User: How can an antibody grip a surface where exposed hydrophobic side chains lie among arginines, acidic residues and open stretches of backbone? That is the problem posed by this DapH/DapD/GlmU-related protein from Anaerococcus.

Target: MEYAYPINVGDNVWIGAGVTINPGVSIGENSVIGSSSVVTKDIPANSLAFGNPCRVIRKITEDDKLTNYNR

Starting Fv: VH: EVQLVESGGGLVQPGGSLRLSCAASGFTLSDFMIHWVRQAPGKGLEWVASIFTDVNFTSYADSVKGRFTISADTSKNTAYLQMNSLRAEDTAVYYCARENFHYDPYSPRIDGMDYWGQGTLVTVSS VL: DIQMTQSPSSLSASVGDRVTITCRASQSLYSVLAWYQQKPGKAPKLLIYSAKNLYSGVPSRFSGSRSGTDFTLTISSLQPEDFATYYCQQLDLVSMLNTFGQGTKVEIK

In silico complex, binder last:
């Protein structure tokens, strides 16, 4: 018998270096996960999150983005 | 009154160790990100390290990674910088500063270091 | 590797002049930026946070703006007490690293 606990990552998610994501976690679109975080629970869309355990700190907005990186 | 007071600076030989303290009053230290920022004589500001105890977060500049350790004792409302393997280029005034990094979708937040201590001088010299 | 290019490194101006200082971000996808004033022998003071927001108690002659990767601090009418060094500071939200610009020394003629 085989078990699979997928990690699901939405569109336009940015993940810093050294991040650990537990099995079964979903990260919503447009979210930013700060370096060295340990993601143990789902992260909603449009979130800035970091820490161990990783927590949502605030929303990511257009004011946070430097333009044209998606090209 | 919000206040940060650094202490523990002094003269130390290369390869030596020193521990700086940042005593906070007028606010709960664990509610804020605490930074160490240094300034070598006649030079600009250089970020060194940050701690946000509420989320068990620490971060370090590449220049100090592996040699310096930031920590906090929330019962004493004090942050620390343990500096090991000190080098001449670590000579600087060391400031601690706080940053309000709270999540609140309905309140303005400040992405900046709004309160600073007076600084403590570390001199690394033979 | 995140770098902040701050310009100019120094300038001389007269009381009443409009002064503009620029920082350019590089190699960053998401960032926030703050501006600080520092006088000799003193700790820095926060002026502008999140690129555009005036910190409490800071005179309204100070303002911040952003165009793409260029961030600007403006002093609309320079006063004698504005003689200081100014720094920008960027936090990269992905790496969680902070970087200060090299500083701009404002001297009054």
């Amino acid at each position: 018998m085989e078990y699979a606990y997928p990690i699901n990552v939405g569109d336009n998610v940015w993940i810093g270096a050294g991040v650990t994501i537990n099995p079964g976690v979903s990260i919503g679109e447009n979210s930013v996960i700060g370096s060295s975080s340990v993601v143990t629970k789902d992260i909603p869309a449009n979130s800035l999150a970091f820490g161990n355990p990783c927590r949502v700190i605030r929303k990511i907005t257009e004011d946070d983005k430097l333009t044209n990186y998606n090209r | 009154e919000v206040q940060l007071v650094e202490s523990g600076g002094g003269l130390v030989q290369p390869g030596g160790s020193l521990r700086l303290s940042c005593a906070a009053s007028g606010f709960t230290l664990s509610d804020f990100m605490i930074h160490w920022v240094r300034q070598a004589p006649g030079k600009g500001l250089e970020w060194v390290a940050s701690i946000f105890t509420d989320v068990n977060f620490t971060s370090y500049a590449d220049s100090v990674k592996g040699r310096f350790t930031i920590s906090a004792d929330t019962s004493k409302n004090t942050a620390y910088l343990q500096m090991n393997s000190l080098r001449a280029e670590d000579t600087a005034v060391y400031y601690c500063a706080r940053e309000n990094f709270h999540y609140d979708p309905y309140s303005p937040r400040i992405d900046g270091m709004d309160y600073w201590g007076q600084g403590t001088l570390v001199t690394v010299s033979s | 590797d995140i770098q902040m290019t701050q310009s100019p490194s120094s300038l001389s101006a007269s009381v009443g002049d409009r002064v503009t200082i620029t920082c350019r971000a590089s190699q960053s996808l998401y960032s926030v930026l703050a501006w600080y004033q520092q006088k000799p022998g003193k700790a820095p003071k926060l002026l502008i946070y999140s690129a555009k927001n005036l910190y409490s108690g800071v005179p309204s002659r100070f303002s911040g703006s952003r165009s793409g990767t260029d961030f600007t601090l403006t002093i609309s009418s320079l006063q004698p007490e504005d003689f200081a060094t100014y720094y920008c500071q960027q936090l990269d939200l992905v790496s969680m690293l902070n970087t200060f610009g090299q500083g701009t020394k404002v001297e009054i003629k």

Reply: It has to cover the greasy patches while finding partners for nearby polar groups. Every structure and binding verdict here comes from computation, not measurement. Numbering is sequential along each chain; binder residues carry VH or VL, and the rest belong to the target.

User: VL S28 grazes target L66 and Y69. Is this binder improved by VL S28T?

Reply: It appears not; predicted binding is about the same. Threonine only brushes L66, so its extra methyl probably finds little to cover.

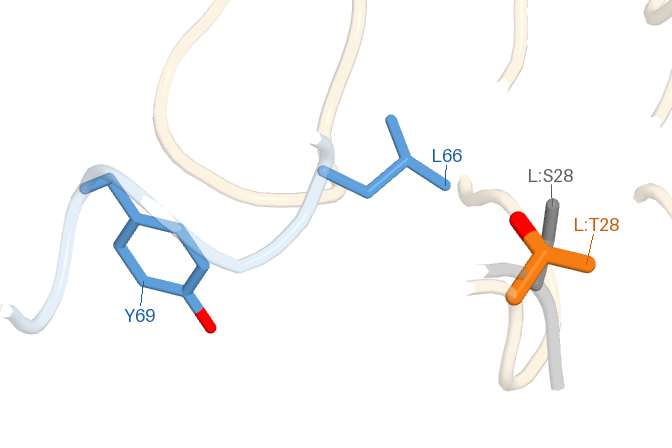
VL S28T near target L66 and Y69, with the old side chain gray, the new one orange and target residues blue. The close-ups each come from a single predicted structure, whose polar contacts are dashed; the text counts only contacts that most of the models share.

User: VH Y103 rests against R58 and shares a backbone hydrogen bond with I57. Could VH Y103F give a tighter hold?

Reply: No, the modelled hold stays similar. Phenylalanine trades those contacts for packing against I57, suggesting that the hydroxyl is dispensable.

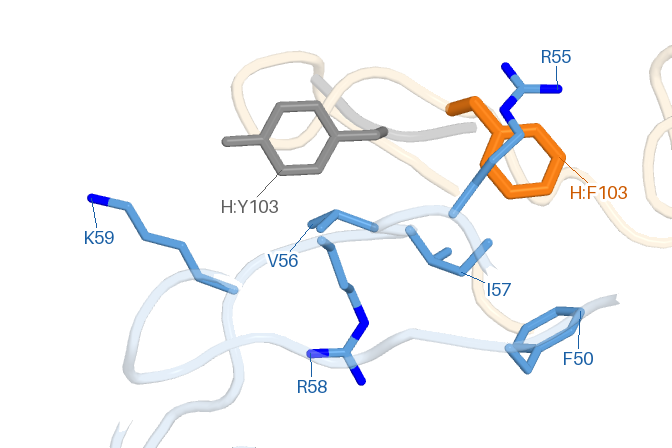
VH Y103F beside target R55, I57 and R58.

User: VL L93 lies against L48 and D64. In what direction, if any, would VL L93T move binding?

Reply: Sharply downward, in the prediction. The binder cannot be placed reliably, so its new contacts are unknown. Threonine is shorter and more polar, and may cover L48 poorly.

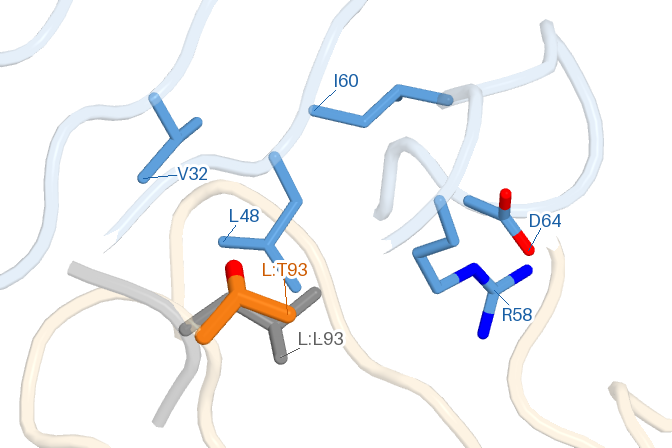
VL L93T among target V32, L48 and D64.

User: VH H102 skims I57, while VL Y30 nestles among W14, V32, I60, D64 and K65. In which direction does VH H102E + VL Y30F push binding?

Reply: Upward, as computed, and this design becomes the template for further replacements. Glutamate forms a salt bridge with R55, while phenylalanine keeps W14, V32 and K65. The charge pair or the less polar ring could be responsible; neither is tested alone.

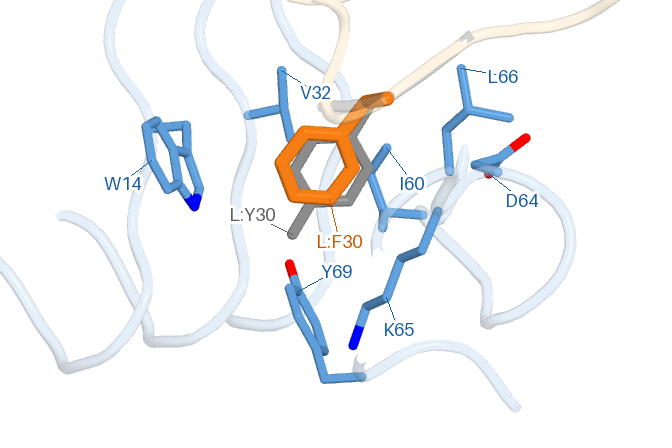
VL Y30F with target W14, V32 and K65.

User: VL S28 lightly touches L66, and VL L93 meets L48 and D64. Is the template improved by VL S28H + VL L93V?

Reply: It appears not; predicted binding worsens greatly. Histidine finds no lasting contact, and valine touches L48 and I57. The binder shifts, bringing VH P108 onto V56 and I57 but separating VH F52 from F50 and VH E102 from R55. The shorter valine may seat the interface differently, though histidine could contribute.

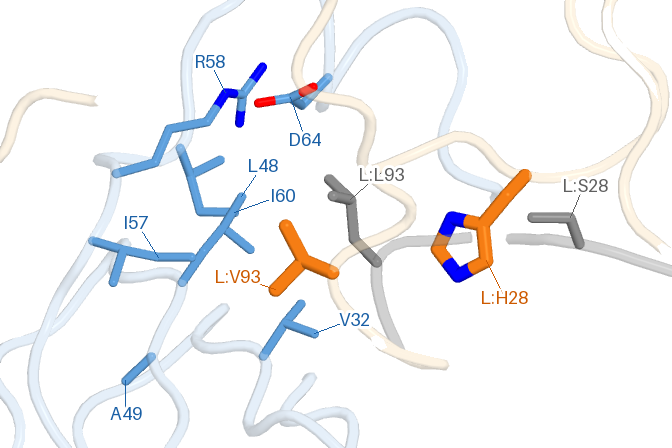
VL L93V + VL S28H, with target L48, I57 and D64.

User: VH Y103 leans on R58, VL L29 touches W14 and bonds to the L66 backbone, and VL L93 contacts L48 and D64. Could VH Y103R + VL L29I + VL L93N tighten the hold?

Reply: No, a far looser hold is predicted, with no dependable structure. Polar asparagine beside L48 is a plausible cause, as is arginine near the positive R58, but their effects cannot be separated.

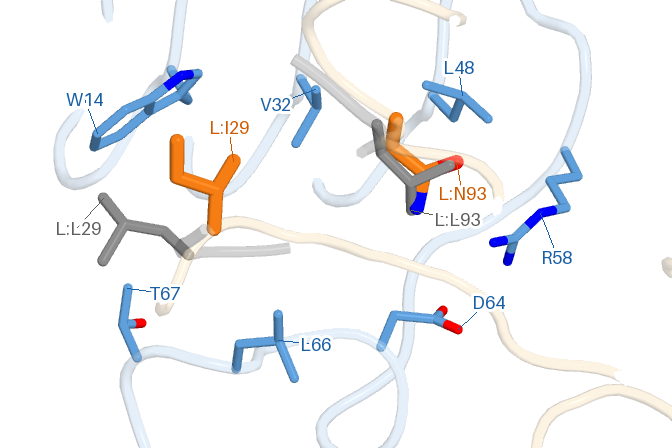
VL L29I + VL L93N, with target W14, L48, D64 and L66.

User: VH F101, in CDR-H3, spans L48, F50 and I57. In what direction, if any, would VH F101L move binding?

Reply: Upward in the model, making this the template. Of those partners, leucine keeps only F50; VH Y103 also leaves R58, and VL T69 leaves L66. These losses do not explain the gain, although a smaller, flexible side chain might fit with less strain.

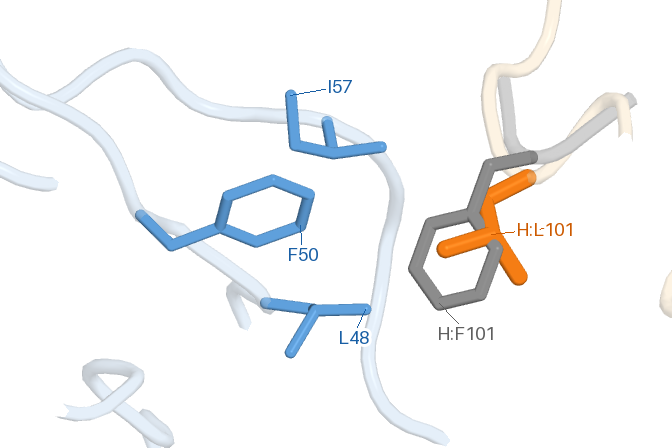
VH F101L against target L48, F50 and I57.

User: VH F57 presses on F50, VH E102 pairs with R55 and touches I57, and VL S95 grazes S35. In which direction does VH F57D + VH E102D + VL S95H push binding?

Reply: Steeply downward, by prediction, and the binding geometry becomes uncertain. Putting a charge beside F50 in place of a ring is probably costly, and the shorter VH D102 may struggle to reach R55. No single replacement can be blamed.

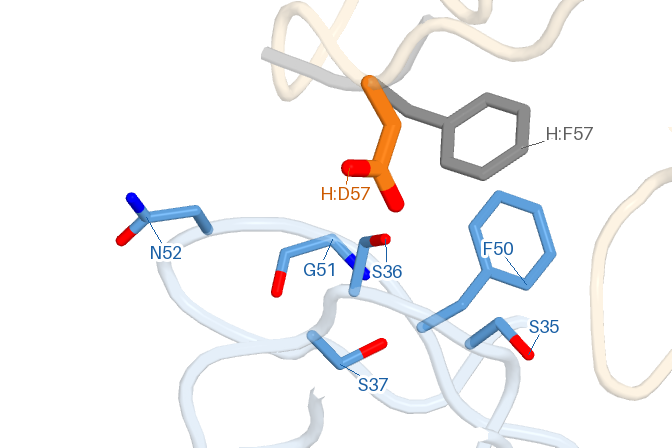
VH F57D laid onto the earlier design's pose, near target F50, G51 and N52.

User: VL S95 has only that glancing contact with S35. Is the template improved by VL S95T?

Reply: It appears not; computed binding hardly changes. Threonine still just brushes S35. Elsewhere, VL A25 and VL T69 reach L66 while VL M96 loses G34, changes that may be minor or may cancel.

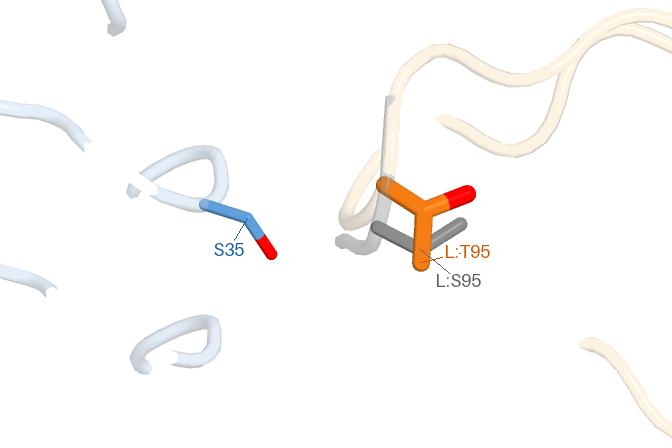
VL S95T next to target S35.

User: VL S31 makes a backbone hydrogen bond with D64 and sits against L66. Could VL S31H give a tighter hold?

Reply: No, the expected hold is looser. Histidine preserves both contacts, so they leave the decline unexplained. Its bulk may be awkward where the two backbones approach closely.

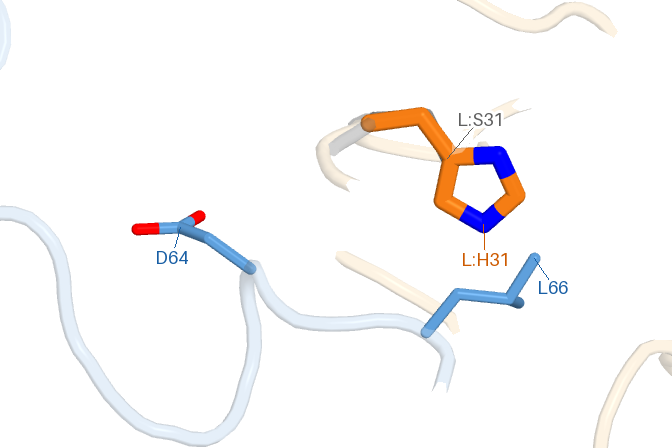
VL S31H beside target D64 and L66.

User: VH S107 has no stable partner. VL L29 touches W14 and T67 and bonds to the L66 backbone, while VL S31 meets D64 and L66. In what direction, if any, would VH S107T + VL L29I + VL S31A move binding?

Reply: Upward, according to the prediction, and all three enter the template. VH T107 stays free, VL I29 loses only T67, and VL A31 keeps the serine's contacts. VL F30 also regains D64. CDR-L1 may settle more snugly, but the credit belongs to the group.

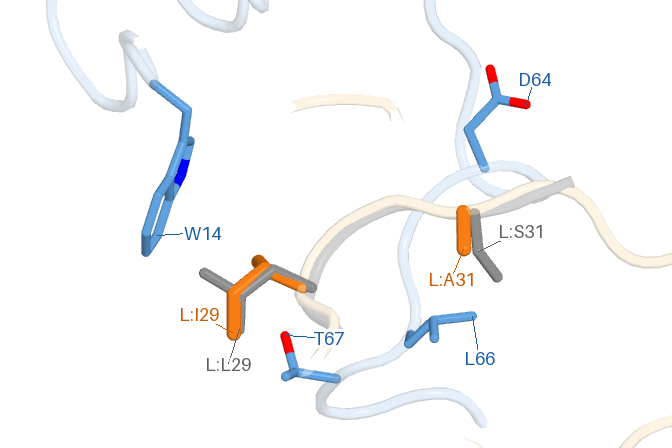
VL L29I + VL S31A, with target W14, D64, L66 and T67.

User: VH D54 forms a salt bridge with R55, and VL S95 skims S35. In which direction does VH D54I + VL S95L push binding?

Reply: Downward, as modelled. VL L95 gains a backbone hydrogen bond to S35, but VH I54 scarcely reaches R55, and VH E102 loses both R55 and I57. Depriving the arginine of its acidic partners likely outweighs the new bond.

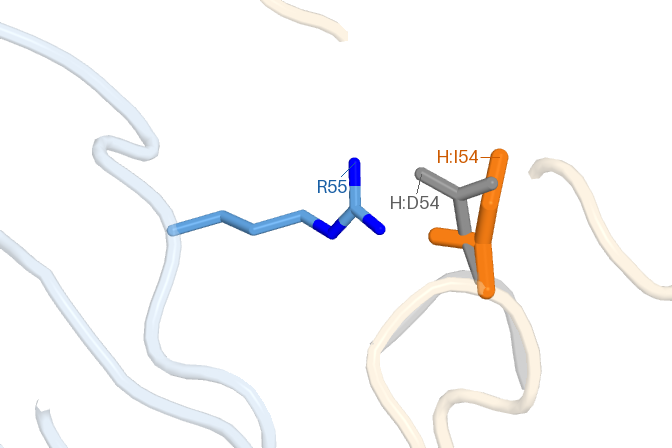
VH D54I facing target R55.

User: VL K52 pairs with D63, VL V94 hydrogen-bonds to S35 through its backbone, and VL S95 grazes S35. Is the template improved by VL K52F + VL V94T + VL S95D?

Reply: It appears not; predicted binding worsens. Threonine keeps the S35 bonds and adds W14, aspartate stays peripheral, and phenylalanine only brushes D63. The lost salt bridge is a likely cost, though VL F30 also leaves D64 and VL M96 swaps G34 for L48.

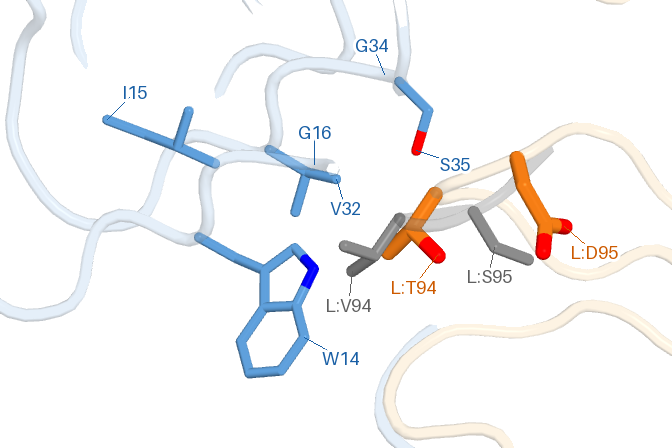
VL V94T + VL S95D near target W14, G34 and S35.

User: VH Y106 makes no persistent contact with the target. Could VH Y106D tighten the hold?

Reply: No, the computed hold stays similar. Aspartate finds no partner either, probably because this part of CDR-H3 faces solvent.

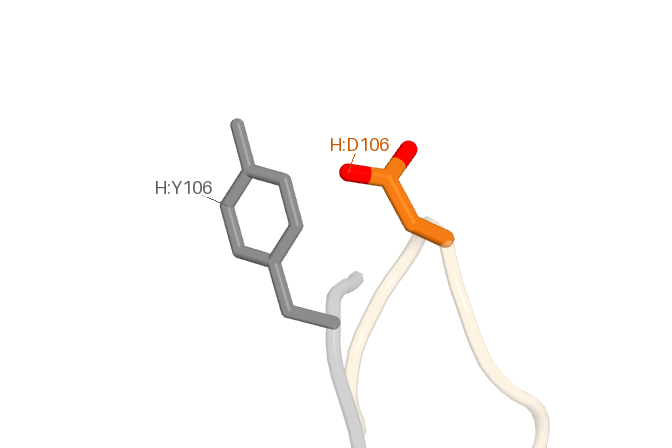
VH Y106D, with the old binder laid onto the new pose and no target residue close enough to draw.

User: VH E102 pairs with R55 and touches I57, VL L93 meets L48 and D64, and VL M96 covers G34 and F50. In what direction, if any, would VH E102M + VL L93Y + VL M96I move binding?

Reply: Far downward, in the prediction. Methionine keeps I57 but loses the salt bridge, and isoleucine retains G34 and F50. Tyrosine adds packing with I60 and hydrogen bonds to R58 and D64. Extra contacts need not mean a better fit: crowding by the ring, the missing charge pair, or both may dominate.

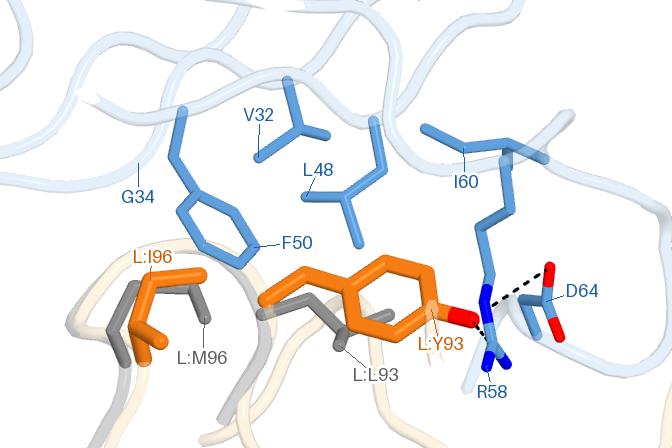
VL L93Y + VL M96I among target L48, F50, R58 and D64.

User: VH F52 and VH L101 both touch F50, the latter also making a backbone hydrogen bond to R58, and VL S95 brushes S35. In which direction does VH F52D + VH L101F + VL S95P push binding?

Reply: Strongly downward, as computed, leaving no trustworthy arrangement to inspect. Aspartate probably suits F50 poorly, VH L101F reverses an earlier favorable replacement, and proline may distort CDR-L3. Their shares are unknown.

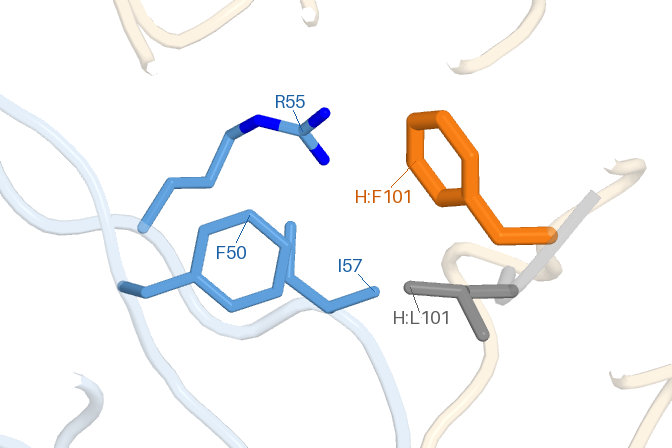
VH L101F laid onto the earlier design's pose, with target F50, R55 and I57.

User: Which design comes out best overall?

Reply: The template carrying VH F101L + VH H102E + VH S107T + VL L29I + VL Y30F + VL S31A. It is predicted to bind far better than the start, with a confidently modelled interface.

Its sequence: VH: EVQLVESGGGLVQPGGSLRLSCAASGFTLSDFMIHWVRQAPGKGLEWVASIFTDVNFTSYADSVKGRFTISADTSKNTAYLQMNSLRAEDTAVYYCARENLEYDPYTPRIDGMDYWGQGTLVTVSS VL: DIQMTQSPSSLSASVGDRVTITCRASQSIFAVLAWYQQKPGKAPKLLIYSAKNLYSGVPSRFSGSRSGTDFTLTISSLQPEDFATYYCQQLDLVSMLNTFGQGTKVEIK

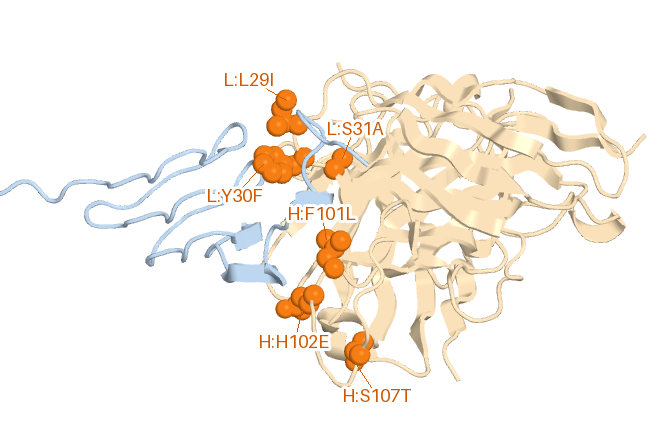
The whole final complex, with the target pale blue, the binder pale orange and side chains that differ from the start as orange spheres.

User: What does this target want from a binder?

Reply: The predictions favor hydrophobic cover bordered by matching charges. Target F50 is surrounded by VH M33, VH F52, VH V55, VH F57, VL M96 and VH L101, where leucine does better than phenylalanine. VL I29 and VL F30 cover W14, and VL L93 sits on L48. Around them, VH D54 and VH E102 pair with R55, VH D111 with R58, and VL K52 with D63. Backbone hydrogen bonds tie CDR-L1 to D64 and L66, VL V94 to S35, and VH V55 to N52.

They also favor a small residue at VL 31 and keeping leucine at VL 93. Every design replacing that leucine fares far worse, although only threonine is tested alone. Combined replacements suggest avoiding acidic residues in place of the rings around F50, and hydrophobic ones in place of the charged partners of R55 and D63.